Student: Which surface of the target, a bacterial DUF559 domain-containing protein, does this minibinder cover?
Target: MIDPRILTFARELRREQTDAEELLWKLLRDRRFGGVKFRRQHPVDSYILDFYAHKHRIAIELDGGQHNSDPERRRDDKRSAHLRNQGIHVLRFWNHDVFQQTDAVLTTIWNTLEEAGAFEGAE
Starting binder: NRRLRRRLQFQTLLLEHLVDSFRASVDDPTEEDARLVGRAEGLARRLSELHDERGRGVFTPEEYRRDRRILRDAVAEYEELKREMRRAVRARQ

Tutor: A patch formed by helices, a loop and the C-terminal tail, with hydrophobic residues such as target Phe33, Leu106 and Trp110 bordered by charged ones. The binder meets it mainly with helix 1. All structures and outcomes here come from calculation rather than experiment.

Student: Round one swaps three binder residues: p.Arg6Glu, p.Gly55Lys and p.Tyr78Phe. Arg6 lies against target Trp110 and Phe119, Tyr78 grazes target Asp103, and Gly55 has no partner. What happens?

Tutor: The set is computed to be favorable and becomes the current lead. Glu6 keeps both aromatic neighbors and adds target Gly34, while Phe78 settles against Asp103. Either might contribute.

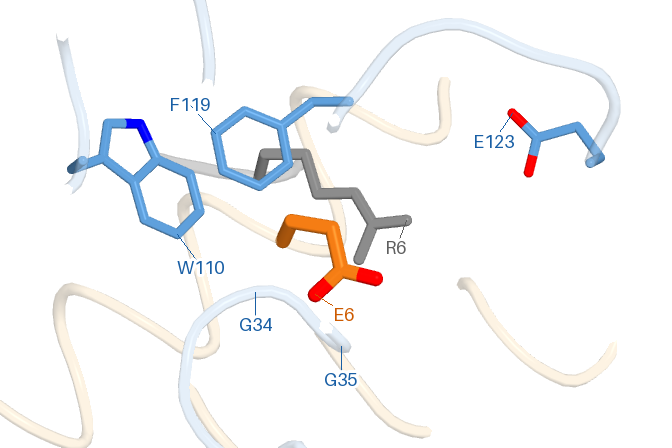
Binder p.Arg6Glu near target Gly34, Trp110 and Phe119, with the old side chain gray, the new orange and the target blue. Throughout, dashed lines are the polar contacts of just the one model drawn; the text follows the consensus of the predictions, so the two can differ.

Student: What about p.His51Tyr in helix 2, with p.Tyr64Lys and p.Ala88Arg in helix 3? None of those positions steadily touches the target.

Tutor: This version outperforms in silico, so all three stay. The new residues make no lasting contact either, leaving the gain unexplained.

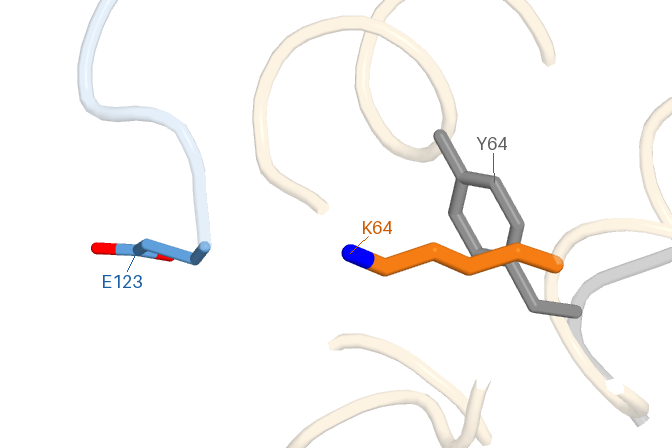
Binder p.Tyr64Lys with target Glu123.

Student: Next come p.Arg7Val, p.Gln9Val and p.Lys82Arg. Arg7 rests on target Trp110, Gln9 brushes target Arg32, and Lys82 forms a salt bridge with target Asp103.

Tutor: They are expected to hurt badly, and no reliable binding position emerges. Valine is short and a poor helix former, so it may uncover Trp110 or weaken helix 1.

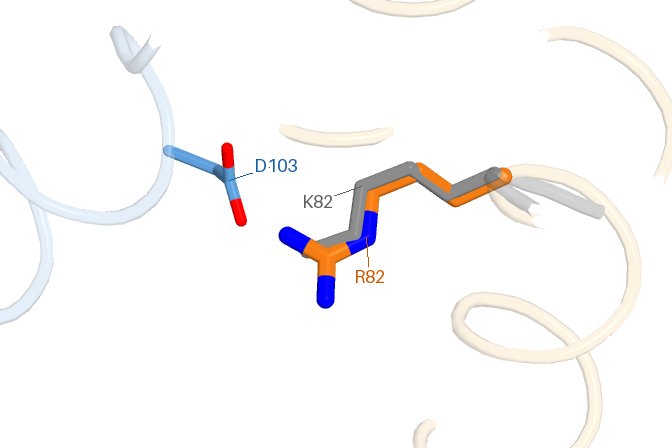
Binder p.Lys82Arg near target Asp103, overlaid on the earlier pose.

Student: And p.Glu6Tyr with p.Leu14Phe? Glu6 touches target Gly34, Trp110 and Phe119; Leu14 touches target Asp103 and Leu106.

Tutor: The pair underperforms severely in silico, with no trustworthy pose. Aromatic rings may fit these sites poorly, though either swap could be responsible.

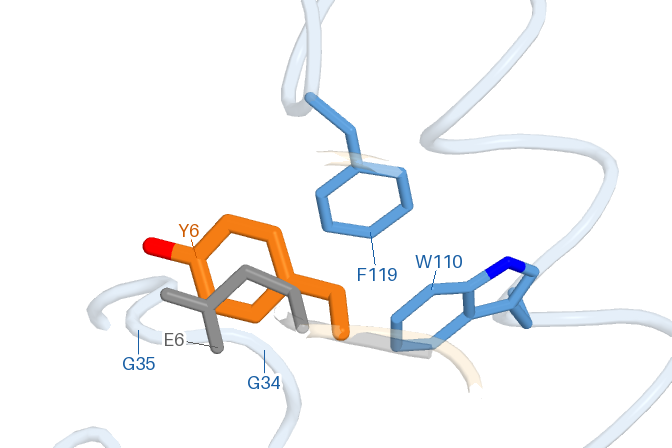
Binder p.Glu6Tyr among target Gly34, Gly35, Trp110 and Phe119.

Student: Binder Arg3 has a salt bridge to target Glu114, while Glu84 is off the interface. How do p.Arg3Tyr and p.Glu84Arg fare?

Tutor: They are expected to help and are carried forward. Tyr3 lies against target Trp110, Glu114 and Phe119, so aromatic packing plausibly outweighs the lost bridge. Binder Arg2 also gains hydrogen bonds to the target backbone at Gly34 and Ala118, and Glu6 at Gly35.

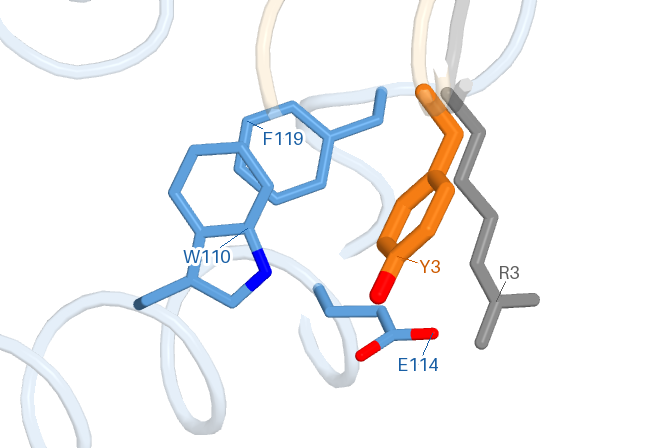
Binder p.Arg3Tyr beside target Trp110, Glu114 and Phe119.

Student: Then p.Tyr3Phe, p.Arg5Val and p.Phe10His? Tyr3 has that aromatic site, Arg5 skims target Glu123, and Phe10 nestles among target Phe33, Leu106 and Trp110.

Tutor: The combination is computed to be strongly unfavorable, and its placement is uncertain. Polar histidine in a hydrophobic site is a likely culprit, but the other swaps cannot be cleared.

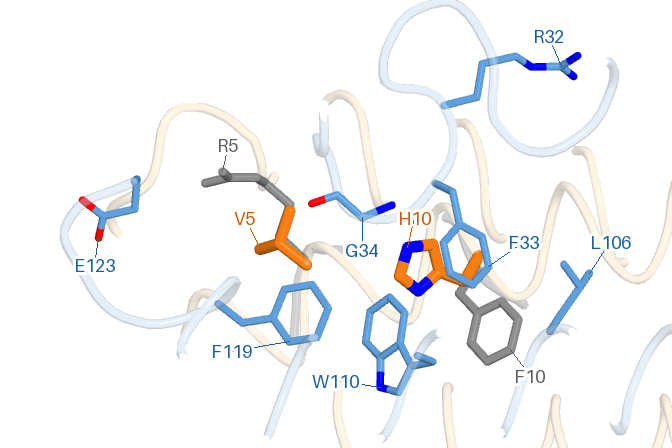
Binder p.Phe10His and p.Arg5Val near target Phe33, Leu106, Trp110 and Glu123, overlaid on the earlier pose.

Student: Consider p.Arg2Tyr, p.Phe10Asn and p.Lys82His. Arg2 bonds to the target backbone, Phe10 fills the hydrophobic site, and Lys82 pairs with target Asp103.

Tutor: A large loss is expected, again without a dependable pose. Asparagine is small and polar and histidine mostly uncharged, so packing and charge pairing may suffer along with Arg2's hydrogen bonds.

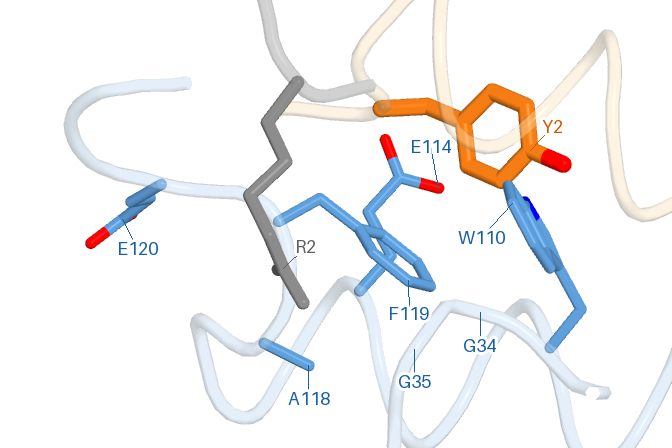
Binder p.Arg2Tyr near target Gly34, Ala118 and Phe119, overlaid on the earlier pose.

Student: How about p.Leu13Phe, p.Leu14Arg and p.Glu16Leu? Leu13 meets target Arg32 and Phe33, Leu14 meets Asp103 and Leu106, and Glu16 only just reaches Arg32.

Tutor: In silico they underperform by a wide margin, and the binder finds no convincing position. Bulkier residues may crowd the sites those leucines occupy.

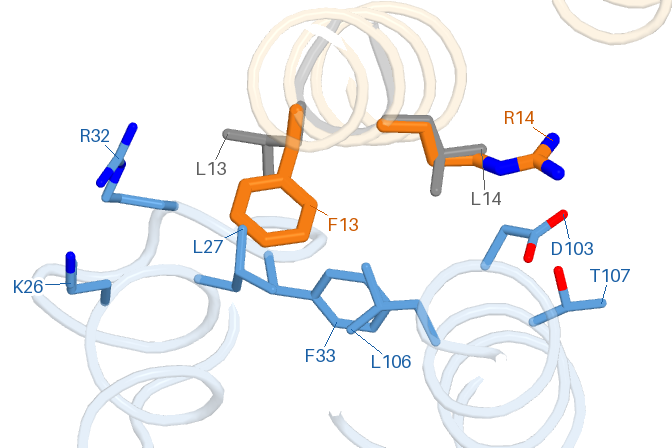
Binder p.Leu13Phe and p.Leu14Arg near target Phe33, Asp103 and Leu106, overlaid on the earlier pose.

Student: Now p.Tyr3Trp, p.Arg7Leu and p.Lys82His, where Tyr3 and Arg7 both touch target Trp110 and Lys82 bridges to target Asp103?

Tutor: These are computed to be highly unfavorable, with the complex left unresolved. Disturbing the packing around Trp110 while weakening the bridge could explain it.

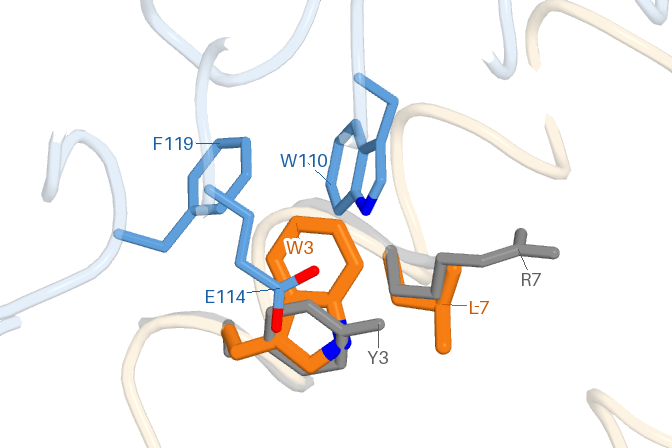
Binder p.Tyr3Trp and p.Arg7Leu near target Trp110, Glu114 and Phe119, overlaid on the earlier pose.

Student: Binder Leu14, Phe78 and Lys82 all contact target Asp103. What do p.Leu14Met, p.Phe78Met and p.Lys82Gly do?

Tutor: They are expected to hurt. Met14 retains leucine's partners, but Met78 and Gly82 make no steady contact, and binder Arg2 loses its bond to target Gly34. The missing salt bridge may matter, and glycine tends to loosen helices.

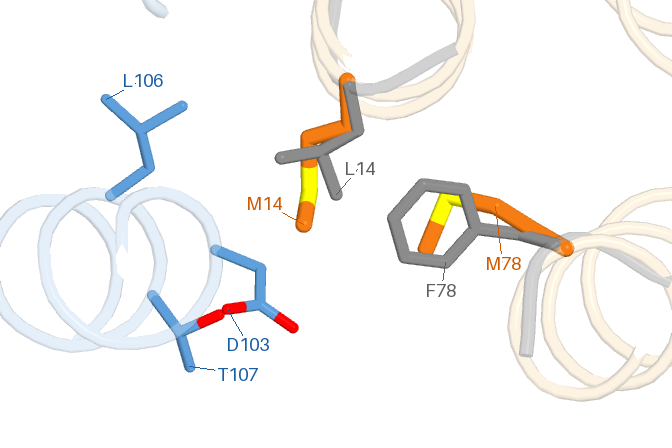
Binder p.Leu14Met and p.Phe78Met near target Asp103, Leu106 and Thr107.

Student: Take p.His17Asn, p.Asp52Glu and p.Phe78Tyr. His17 touches target Leu23 and hydrogen-bonds to Thr102, Asp52 has no partner, and Phe78 leans on target Asp103.

Tutor: The result outperforms in silico and becomes the current lead. Asn17 merely rests on Thr102, the restored Tyr78 hardly reaches Asp103, and binder Leu14 slips off target Leu106. However, binder Lys64 now forms a salt bridge with target Glu123, which may compensate. The swapped residues' own contacts don't explain the gain.

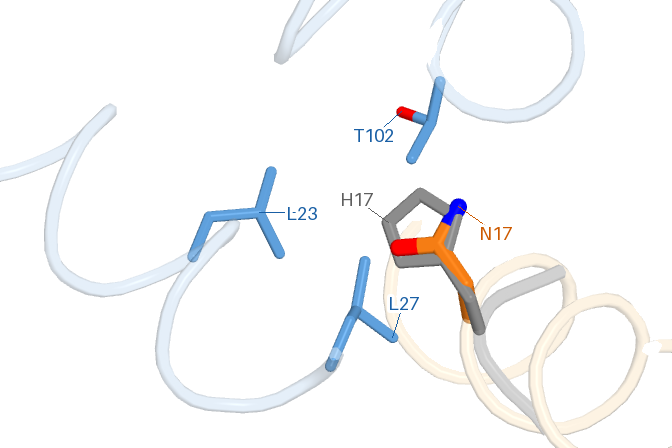
Binder p.His17Asn beside target Leu23, Leu27 and Thr102.

Student: What of p.Tyr3Arg, p.Leu14Met and p.Ser25Gln? Tyr3 touches target Trp110, Glu114 and Phe119, Leu14 touches Asp103, and Ser25 is free of the target.

Tutor: They are computed to be unfavorable. Arg3 bridges to Glu114 but leaves Trp110, and binder Lys64's bridge disappears. Met14 reaches target Leu106, apparently without offsetting that.

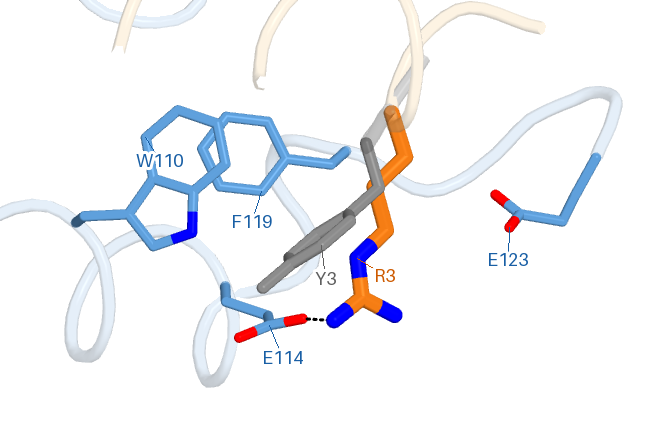
Binder p.Tyr3Arg near target Trp110, Glu114, Phe119 and Glu123.

Student: Suppose p.Tyr3Arg and p.Leu14Met, at those same sites, come with p.Arg92Ala, which is off the interface?

Tutor: That also underperforms in silico. Arg3 again misses target Trp110, a possible common cause, and this time binder Arg2's bond to target Gly34 goes.

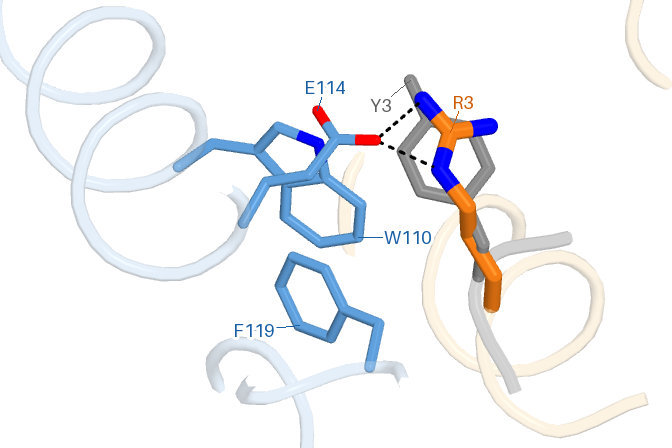
Binder p.Tyr3Arg with target Trp110, Glu114 and Phe119.

Student: And p.Leu14Tyr, p.Glu16Gln and p.Asp20Tyr? Leu14 sits by target Asp103, while Glu16 and Asp20 form salt bridges with target Arg32 and Lys26.

Tutor: Expect them to hurt greatly; no credible pose is predicted. Neutral side chains cannot keep those bridges, and a ring at 14 may fit badly.

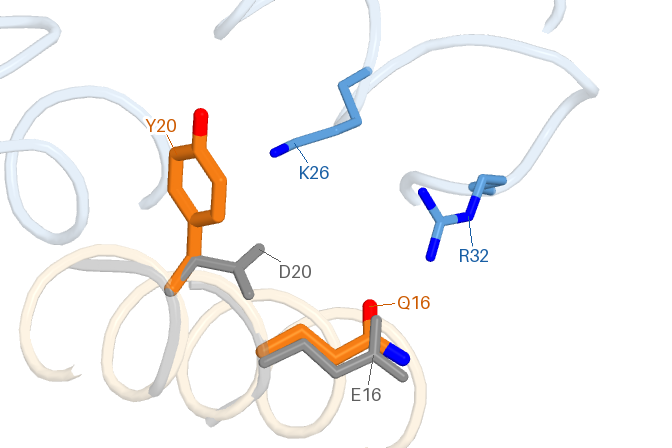
Binder p.Asp20Tyr and p.Glu16Gln near target Lys26 and Arg32, overlaid on the earlier pose.

Student: Here are p.Tyr3Arg, p.Glu6Arg and p.Lys64Tyr. Tyr3 and Glu6 touch target Trp110, Glu6 also bonds to target Gly35, and Lys64 pairs with target Glu123.

Tutor: They are computed to be very unfavorable. Arg3 bridges to target Glu114 and Arg6 still touches Trp110, but the Gly35 bond goes and Tyr64 has no partner. Binder Arg2 turns from target Gly34 to Glu123, and Arg7 leaves Trp110. Clustered positive charges may disrupt this end of helix 1.

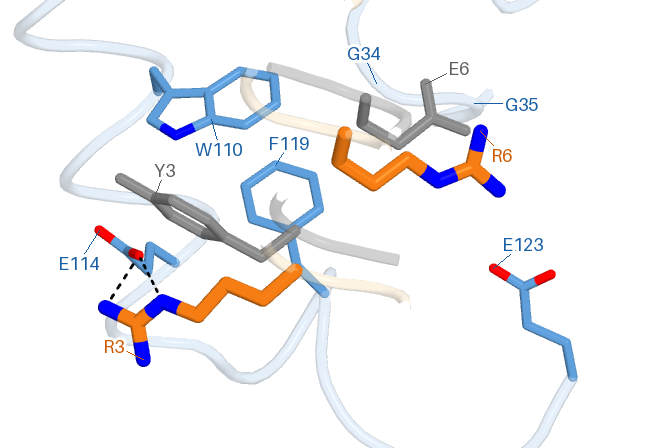
Binder p.Glu6Arg and p.Tyr3Arg near target Gly35, Trp110, Glu114 and Phe119.

Student: What follows from p.Arg2Leu, p.Tyr3Lys and p.Asn17Gln? Arg2 bonds to target Gly34 and Ala118, Tyr3 covers Trp110 and Phe119, and Asn17 touches Thr102.

Tutor: The design underperforms heavily in silico. Leu2 touches only target Ala122, Lys3 bridges to target Glu114 and Glu123, and Gln17 stays on Thr102. Binder Glu16 and Asp20 lose their bridges. New charge pairs seem a poor substitute for backbone bonds and aromatic packing.

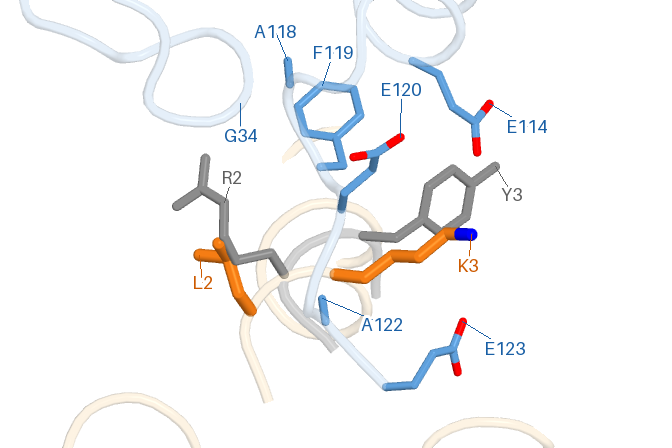
Binder p.Tyr3Lys and p.Arg2Leu near target Glu114, Ala122 and Glu123.

Student: What about p.Tyr3Arg and p.Leu14Met alone, replacing the residues on target Trp110 and Asp103 respectively?

Tutor: The pair is expected to hurt, so it needs no third swap to do so. Arg3 again trades Trp110 for a bridge to target Glu114, Met14 adds target Leu106, and binder Arg2 lets go of target Gly34. The earlier gain with Tyr3 points toward position 3, though the two swaps remain unseparated.

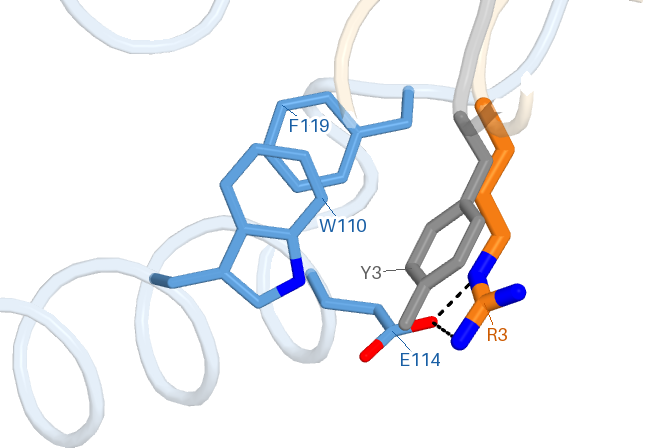
Binder p.Tyr3Arg beside target Trp110, Glu114 and Phe119.

Student: And p.Glu6Tyr with p.Arg86Gln? Glu6 contacts target Gly34, Gly35 and Trp110; Arg86 grazes target Gln100.

Tutor: These are computed to be sharply unfavorable. Gln86 makes no steady contact. Tyr6 packs broadly, reaching target Phe119, but the Gly35 hydrogen bond is lost, as are binder Arg2's bonds to target Gly34 and Ala118. Both Tyr6 variants fare badly, suggesting the ring disturbs this network.

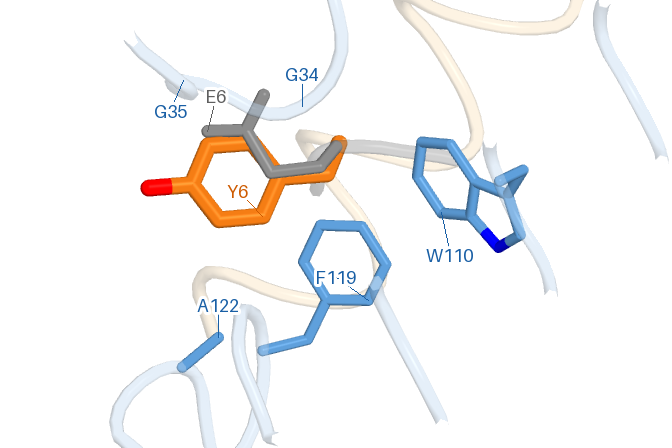
Binder p.Glu6Tyr near target Gly34, Gly35, Trp110 and Phe119.

Student: How do p.Asn1Gln, p.Gln9Glu and p.Glu16Trp do? Asn1 brushes target Glu123, Gln9 brushes target Arg32, and Glu16 bridges to Arg32.

Tutor: They underperform in silico, and the binder shifts. Gln1 skims the target's tail, Glu9 meets target Met1 and Ile2, and Trp16 meets target Leu7. Losing the bridges to target Arg32 and Lys26 probably costs more than these contacts return.

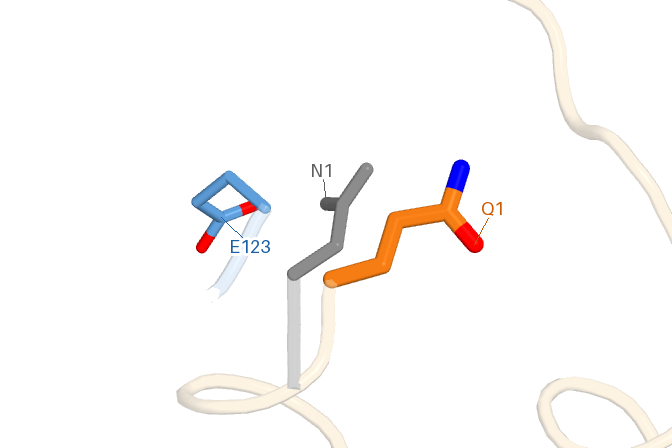
Binder p.Asn1Gln near target Glu123, with the old binder overlaid on the new pose.

Student: Which design comes out best?

Tutor: The one from round eleven, which keeps the swaps of rounds one, two and five, except that position 78 returns to tyrosine. It far outperforms the start in silico, with a confidently predicted interface.
Final binder: NRYLRERLQFQTLLLENLVDSFRASVDDPTEEDARLVGRAEGLARRLSELYEERKRGVFTPEEKRRDRRILRDAVAEYEELKRRMRRRVRARQ

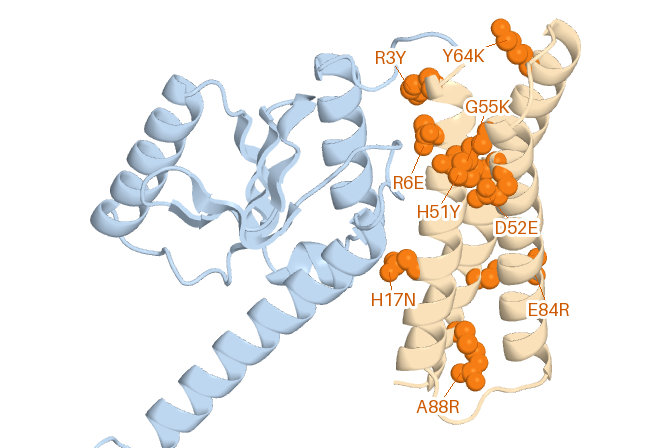
The final complex, with the target pale blue, the binder pale orange and side chains that differ from the start as orange spheres.

Student: So what does this target want from a binder?

Tutor: The predictions favor a helix with a hydrophobic core: Phe10 among target Phe33, Leu106, Thr107 and Trp110, flanked by Leu13 and Leu14, with Tyr3 and Arg7 also on Trp110. Binder Arg2 and Glu6 supply hydrogen bonds to the target backbone, and a small polar residue suffices at 17. Around the rim, they favor complementary charges: binder Glu16 and Asp20 for target Arg32 and Lys26, and binder Lys64 and Lys82 for target Glu123 and Asp103.

They disfavor designs with a positive charge at 3, tyrosine at 6, a polar residue at 10, bulk at 14 or neutralized rim charges. Because the swaps always come in groups, each preference is an inference.